# A helical minibinder against an archaeal K Homology protein

The target is an archaeal protein containing a K Homology domain. Its site is largely helical, with a hydrophobic patch bordered by charged side chains.

Target sequence: MFTGDDSLYFDTVRVPKDRISIVIGKDGSTKKRIEENGEVKLTIDSNEGEVSIDQMGDAIKSNTAKSVVQAIGRGFNPDKAMLLFEDGMQLVIISLREFAKPGSSRIAQIKARVIGTGGKTRTIIEELTGSFISVYGDTVSIIGDYLAVTYAEEAINMIINGKKHRTVYEFLERKARELRFRRIEESFG

Starting binder: DLERLLRLTDEEWDARGRELLEAGREAEEASPDGEGEEELEETLDEPVHAFLMVRRAVRAEKARRAQ

The two are predicted to dock like this:
């Protein structure tokens, strides 16, 4: 007897046109990795910058595949984006348009302060939280486990609100100790 | 002096990080009227970044030797 909900997950992700080739990868290799891990079929419209995602298996994996496509679209390389298939990993996307007009000098200033000279600011935040950060277009995006993305997002919000880098690093140094203690406790599991 | 660094505990690394940030605060307080505030942030970023890269390298070597 056939039973259950026959509705399968379907969604569409807009991807900047210059990121579409990265979603596909050499000889379609990235597309295949996403389809295999997410148990999805990807239909890519390069002209419109759209990636359609059709569930072929597990619905949770389908939703993760959407996040992977989004992460590549927000500037993560595929190897970083694929971390989202690991248990407990999350993607957070912060839209800078919520804080200033698109194309404004304020958005440019925020981006410059998040990246820092030579990318040092971004690297410091990543190292202190155990996260990966991408600044692309009008977004700052974060990949990490729950606590990593939580603290990195708080650090980014502090930068948006004009806090000095020292204040951000002192906050993160304190949180880094909290992260270490929590991960030691979790190693019992 | 790699062998000394390999013996540092996490708590000792934390203390060194706090000392570095405290030194940055003192430098900021000595800089009048926020002149070169962007330069001050770059001044702090460089030693903090260097400290964390050394710590990362030491932790990687420690993990390698544990295998």
């Amino acid at each position: 007897m056939f039973t259950g909900d026959d509705s399968l997950y379907f969604d569409t992700v807009r991807v900047p046109k210059d990121r579409i080739s990265i979603v596909i990868g050499k000889d379609g290799s990235t597309k295949k990795r996403i389809e295999e891990n997410g148990e999805v079929k990807l239909t890519i419209d390069s002209n419109e910058g759209e990636v359609s995602i059709d569930q072929m298996g597990d619905a949770i994996k389908s939703n993760t595949a959407k996040s992977v496509v989004q992460a590549i679209g927000r500037g993560f390389n595929p190897d970083k984006a694929m971390l989202l298939f690991e248990d407990g990993m999350q993607l957070v996307i912060i839209s800078l348009r919520e804080f200033a007009k698109p194309g404004s000098s304020r958005i440019a200033q925020i981006k410059a302060r998040v990246i820092g000279t030579g990318g040092k600011t971004r690297t410091i935040i990543e190292e202190l939280t155990g996260s990966f950060i991408s600044v692309y277009g009008d977004t700052v995006s974060i990949i990490g486990d729950y606590l990593a993305v939580t603290y990195a997002e708080e650090a980014i919000n502090m930068i948006i609100n004009g806090k000095k880098h020292r204040t951000v690093y002192e906050f993160l140094e304190r949180k880094a100790r909290e992260l270490r203690f929590r991960r030691i406790e979790e190693s019992f599991g | 002096d790699l062998e000394r660094l390999l013996r540092l505990t996490d708590e000792e690394w934390d203390a060194r990080g706090r000392e570095l940030l405290e030194a940055g605060r003192e430098a900021e307080e000595a800089s009048p009227d926020g002149e070169g505030e962007e330069e001050l942030e770059e001044t702090l970023d460089e030693p903090v970044h260097a400290f964390l890269m050394v710590r990362r390298a030491v932790r990687a070597e420690k993990a390698r030797r544990a295998q």

All structures and binding outcomes here come from prediction, not from experiment. The binder has 67 residues, so any residue numbered above 100 belongs to the target. Each variant is built on the incumbent, the best design so far, and compared with it.

## The salt bridges and their neighbors

Binder E41 forms a salt bridge with target R113 and rests against H165, while binder R56 pairs with E127. Is E41L/R56I a weaker or stronger partner for the target?

Much weaker, the prediction says. No reliable bound arrangement emerges. Hydrophobic side chains cannot keep either salt bridge, a plausible cause, though their separate effects are unknown.

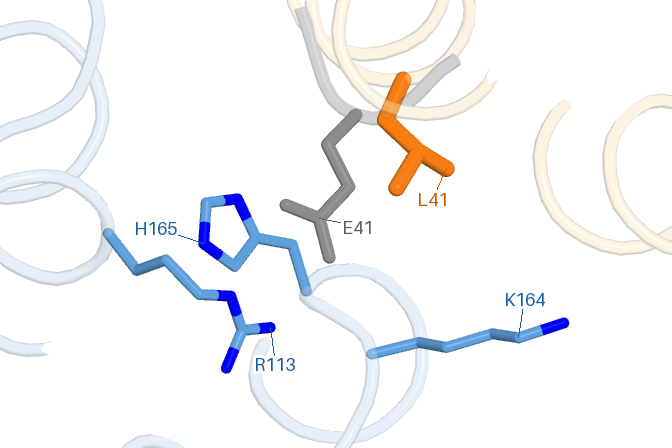
E41L, laid onto the earlier pose, with the old side chain gray, the new one orange, and target R113, K164 and H165 blue. Here and below, any dashes link polar atoms that lie close in one sampled model; some don't hold up in repeat predictions, and the text doesn't count them.

E41D/L44Q shortens that same glutamate and puts an amide in place of L44, which lies against target R166 and Y169. What happens to binding?

It is predicted to fall sharply, and the binder's placement becomes uncertain. Aspartate may not reach R113, and glutamine may cover the tyrosine ring less well than leucine.

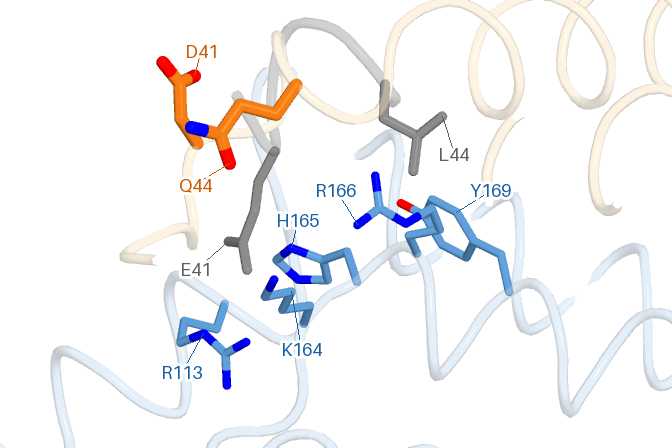
E41D/L44Q beside target R113, K164, H165, R166 and Y169.

Binder D10 forms a salt bridge with target R180, as E46 does with K120. Which label fits D10N/E46M: beneficial, detrimental, or neutral?

Strongly detrimental to predicted binding. There is no dependable complex to inspect, but both replacements remove a negative charge facing a positive one, and either could be responsible.

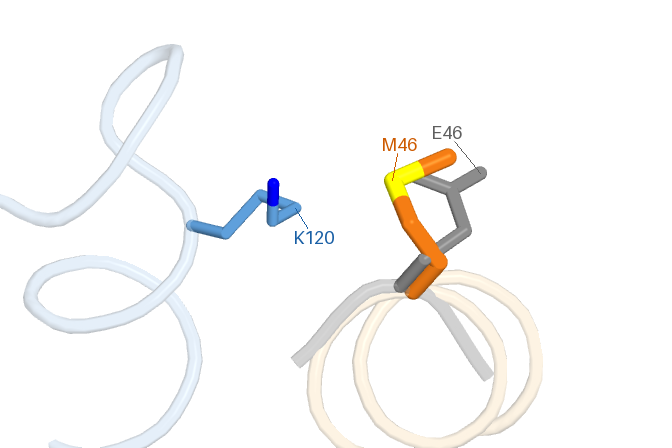
E46M beside target K120.

Binder D14 pairs with target R180, touches R177 and sits near the like-charged E173. L21 lies across Y169, E170 and E173. Is D14E/L21A a weaker or stronger partner?

Far weaker, as modelled, with no trustworthy pose. Alanine probably leaves a gap over Y169, and the longer acid might also fit its charged surroundings poorly.

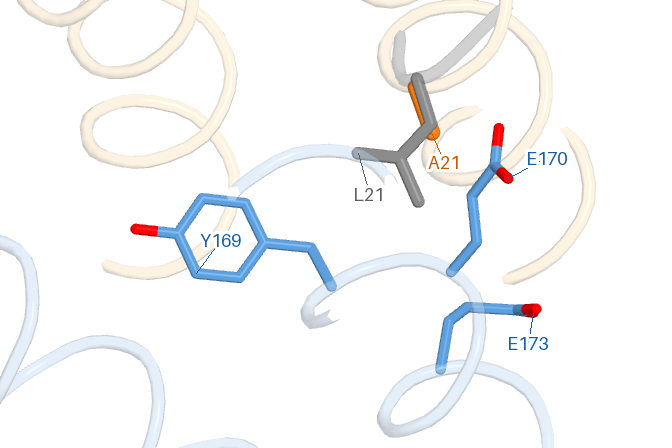
L21A, laid onto the earlier pose, with target Y169, E170 and E173.

Binder R18 and R25 pair with target E173 and E170 respectively, though they also lie near the positive R177 and R166. What happens to binding in R18Y/R25W?

It is expected to drop steeply. The complex cannot be placed with confidence. The salt bridges may be worth more than any relief from repulsion, or the rings may be too bulky.

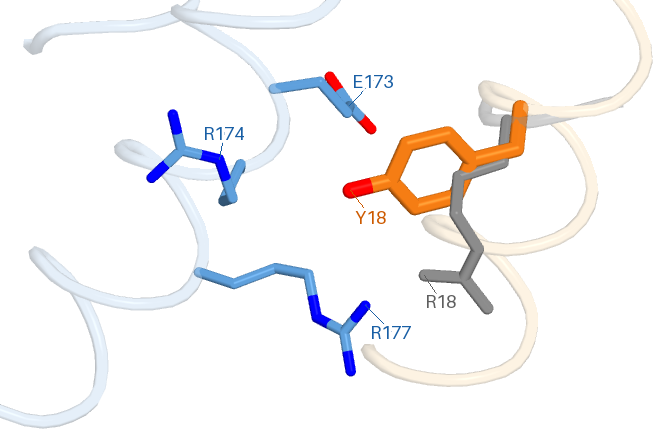
R18Y beside target E173, R174 and R177.

## The patch around target I124 and Y169

Binder D45 hydrogen-bonds to target T121, H165 and Y169 and presses against I124 and Y169. Is D45I beneficial, detrimental, or neutral?

Detrimental, by prediction. I45 touches K120 and H165 but cannot make those hydrogen bonds. Nearby, binder E41 switches from R113 to K120, and E42 loses its hydrogen bond to T117. This spot seems to need a polar partner despite its hydrophobic neighbors.

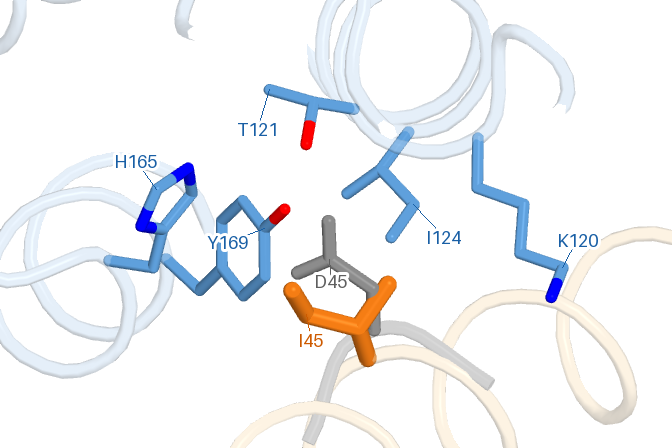
D45I among target K120, T121, I124, H165 and Y169.

Binder L52 nestles against target I124, E127 and L128, one turn from the R56 salt bridge to E127. Is L52G/R56W a weaker or stronger partner?

Much weaker in the model, which finds no convincing pose. Glycine removes hydrophobic cover and tends to loosen helices, while tryptophan gives up the charge, so both may contribute.

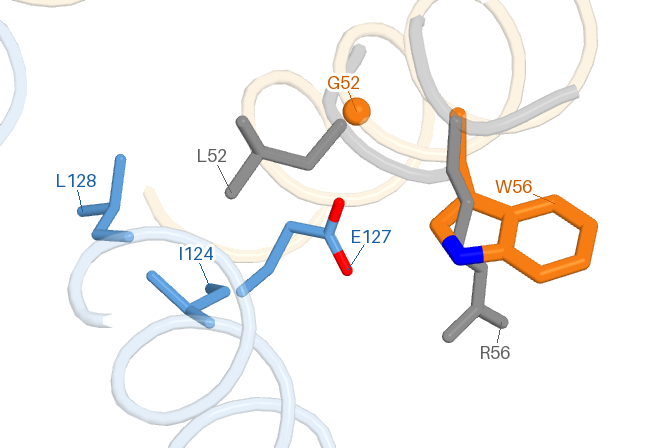
L52G/R56W, laid onto the earlier pose, with target I124, E127 and L128.

L21N changes only the binder leucine spanning target Y169, E170 and E173. What happens to binding?

Predicted binding goes far down. N21 merely grazes those residues and R166, and binder R18 loses its salt bridge to E173. Leucine's nonpolar bulk probably suits the tyrosine ring and the carbon stems of the glutamates, which would also fit the result with L21A in a pair.

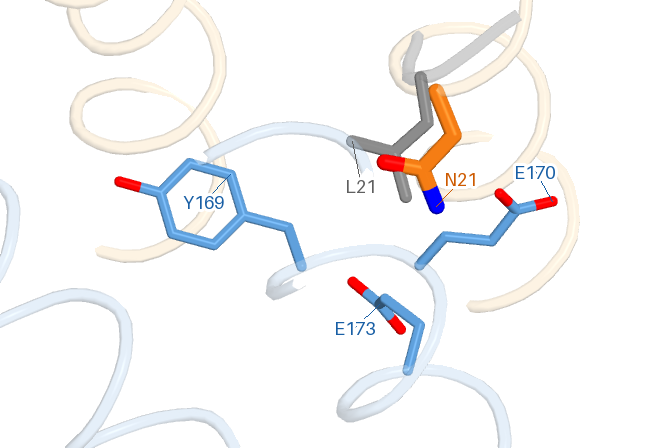
L21N beside target Y169, E170 and E173.

Binder H49 sits against target K120, T123 and I124. Which label suits H49M: beneficial, detrimental, or neutral?

Severely detrimental, as computed. Without a reliable pose, contacts cannot explain why. A flexible methionine may be a poor substitute for the flat, polar ring.

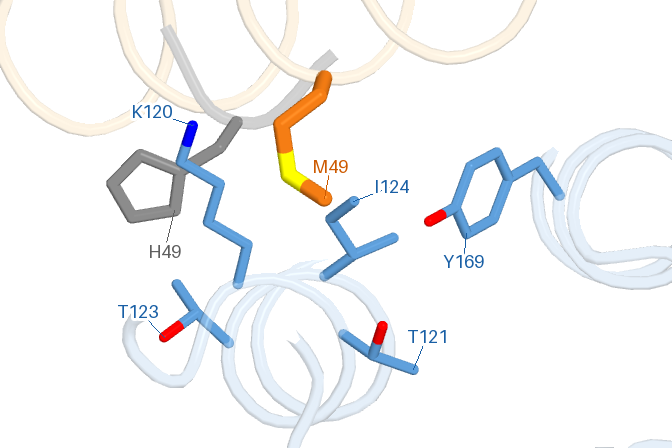
H49M among target K120, T121, T123, I124 and Y169.

D14E/D45F lengthens the binder acid paired with target R180 and puts a ring where D45 bonds to T121, H165 and Y169. Is this variant a weaker or stronger partner?

It is predicted to be far weaker, with no settled arrangement, so the starting design is still the incumbent. Phenylalanine, like isoleucine, cannot supply aspartate's hydrogen bonds, although D14E may share the blame.

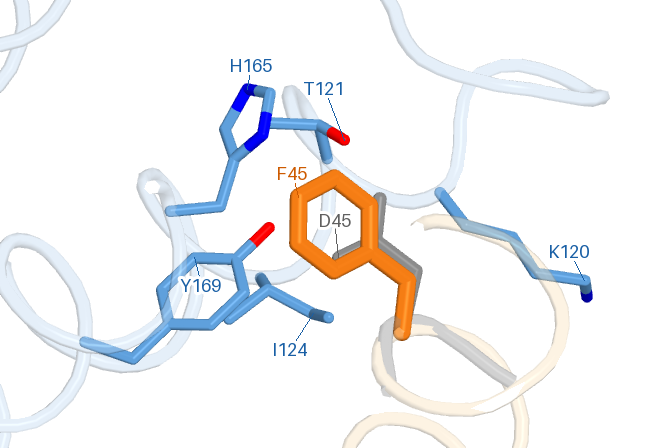
D45F among target K120, T121, I124, H165 and Y169.

## The borders of the patch

Binder G36, in the third helix, has no steady contact with the target. What happens to binding in G36I?

It is predicted to go up, and this variant becomes the incumbent. I36 leans on target R113, and the backbone at binder L21 and A23 gains hydrogen bonds to R166. Meanwhile, V48 loses touch with Y169, and E22 approaches the like-charged E170. The benefit may come from added packing, a steadier helix without glycine, or both.

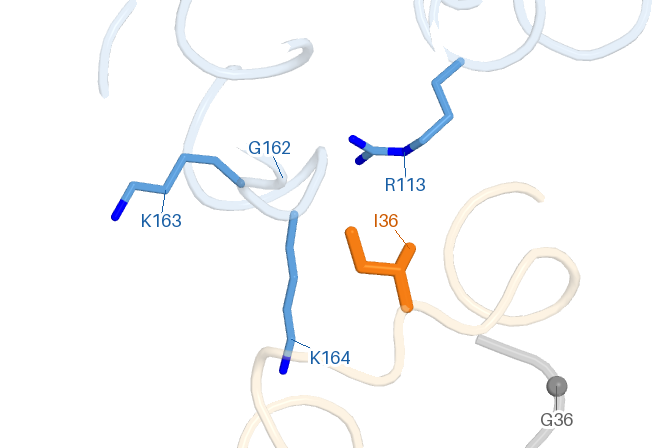
G36I, with the old binder laid onto the new pose, near target R113, G162, K163 and K164.

Binder A23 now meets target R166 through a backbone hydrogen bond. Is A23R beneficial, detrimental, or neutral?

Strongly detrimental in the prediction. R23 makes no lasting target contact, and backbone hydrogen bonds between L21 and R166 and between E28 and K164 also disappear. Extra positive charge may be unwelcome near this basic stretch, but the contacts do not establish that.

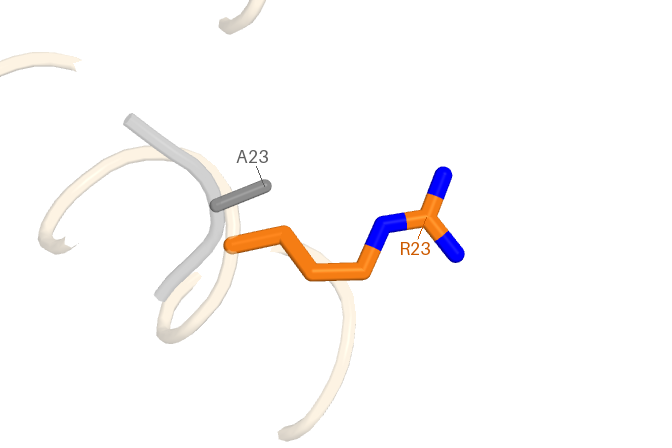
A23R, with no target residue close enough to draw.

Neither G17, in the binder's second helix, nor P47, in its third, steadily touches the target. Is G17L/P47A a weaker or stronger partner?

Stronger, as modelled, and both replacements join G36I in the incumbent. L17 rests on target E173, A47 makes no steady contact, and V48 regains Y169. E22 no longer crowds E170, and the backbone bonds to R166 vanish, suggesting they are dispensable. New packing and more regular helices are both plausible reasons, and neither replacement can take sole credit.

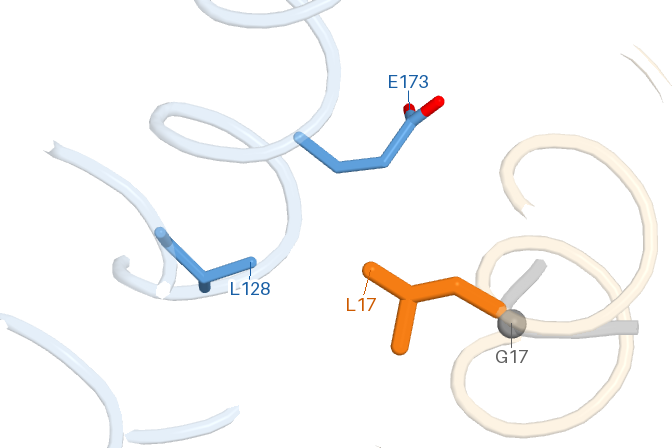
G17L beside target L128 and E173.

Binder L52 still covers target I124, E127 and L128, and R56 still pairs with E127. What happens to binding in L52M/R56I?

Computed binding falls sharply. M52 keeps leucine's neighbors, while I56 touches T123 and E127 without a salt bridge. Other contacts shift, with binder D10 and D14 losing their packing against R180 and R177. The missing charge pair is a reasonable suspect, since the earlier variants lacking R56 also fare badly, but none isolates it.

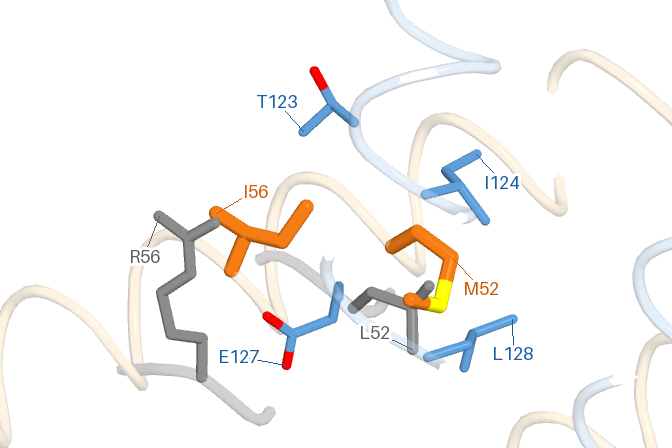
L52M/R56I beside target T123, I124, E127 and L128.

## The outer surface and the target's K164 loop

Binder E26 and R59 make no steady target contacts. Which label fits E26Q/R59A: beneficial, detrimental, or neutral?

About neutral by prediction, so the incumbent stays. Neither new side chain engages the target, which probably explains the tolerance, although binder R55 nears the like-charged R180 and D14 slips off R177.

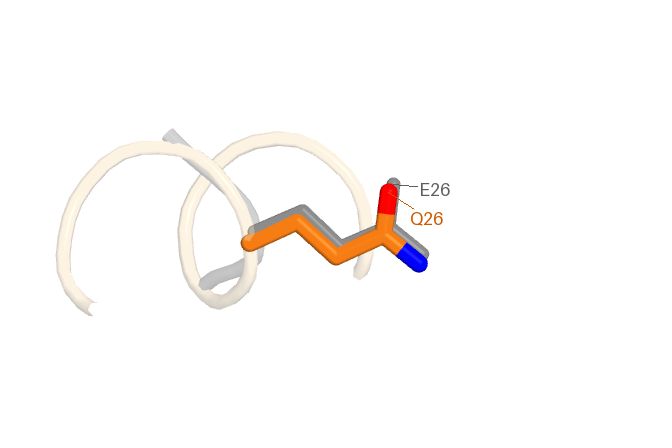
E26Q, with no target residue close enough to draw.

Binder D33 lies in a loop and has no regular partner on the target. Is D33G a weaker or stronger partner?

Apparently neither, in the model, and it is not kept. G33 also makes no steady contact, and a loop probably accommodates glycine more easily than a helix does.

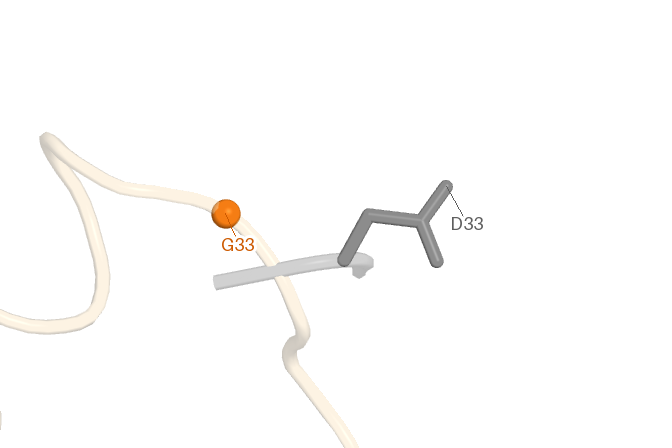
D33G, with no target residue near enough to show.

In the incumbent, E37 forms a salt bridge with target K164, and V48 touches I124 and Y169. What happens to binding in E37N/V48A?

It is expected to stay about level, and the incumbent holds. N37 loses the salt bridge, and A48 reaches only I124. A charge pair at the edge may add little, and neighboring side chains may cover the patch well enough.

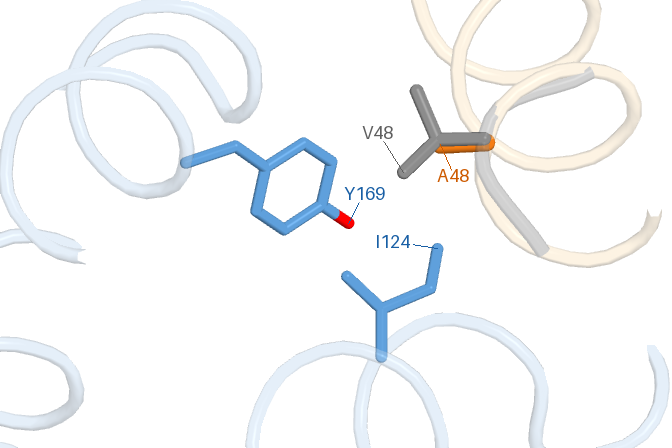
V48A beside target I124 and Y169.

Binder E28 pairs with target K164 and R166, while E46 now only brushes K120. Is E28S/E46S beneficial, detrimental, or neutral?

Roughly neutral, as predicted, and it is not carried forward. S28 scarcely reaches K164 and R166, while S46 sits against K120. Both acids appear dispensable in this background, though opposing effects could cancel.

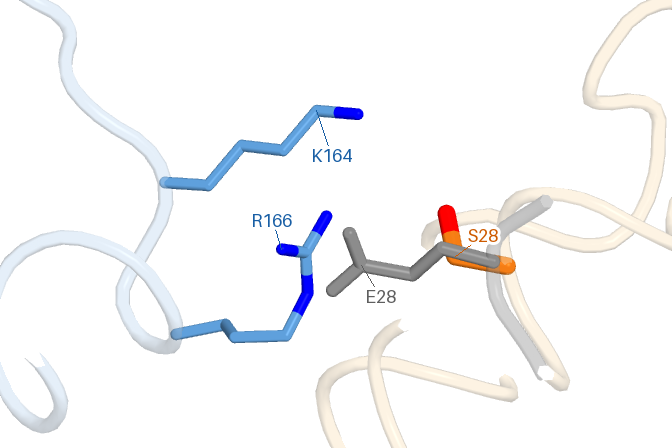
E28S beside target K164 and R166.

## The whole interface

The best design is G17L/G36I/P47A, with a confidently modelled interface and far better predicted binding than the start.

Final binder: DLERLLRLTDEEWDARLRELLEAGREAEEASPDGEIEEELEETLDEAVHAFLMVRRAVRAEKARRAQ

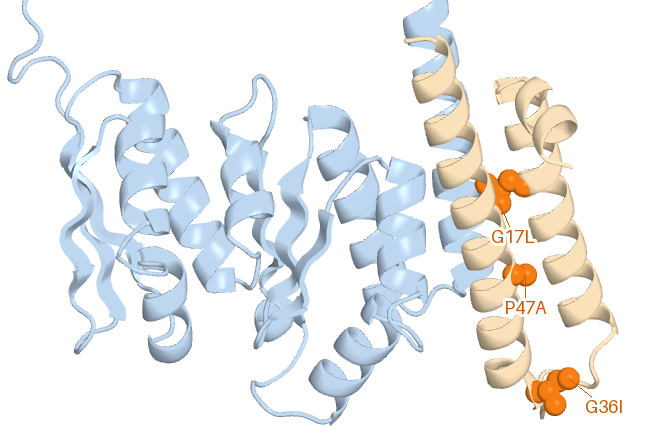
The final complex, with the target pale blue, the binder pale orange, and the side chains of G17L/G36I/P47A as orange spheres.

The predictions favor a binder whose second and third helices cover target I124 and Y169 while satisfying the polar groups beside them. Single replacements give the clearest evidence: position 21 favors nonpolar leucine over asparagine, 45 a hydrogen-bonding aspartate over isoleucine, and 49 histidine over methionine.

Paired replacements suggest, less firmly, keeping the leucines at binder 44 and 52 and matching the surrounding charges. That means acids at 10 and 14 toward target R180 and at 41 toward R113, with arginines at 18, 25 and 56 toward E173, E170 and E127. Binder positions 26, 28, 33, 37, 46, 48 and 59 appear more forgiving in the final background.

The predictions also favor isoleucine at 36, and leucine at 17 together with alanine at 47, over glycine and proline within the helices. I36 shows no steady target contact in the final complex, so helix stability may matter as well as packing. They argue against arginine at 23, against shrinking the interface leucines, and against trading the main hydrogen bonds and salt bridges for hydrophobic bulk.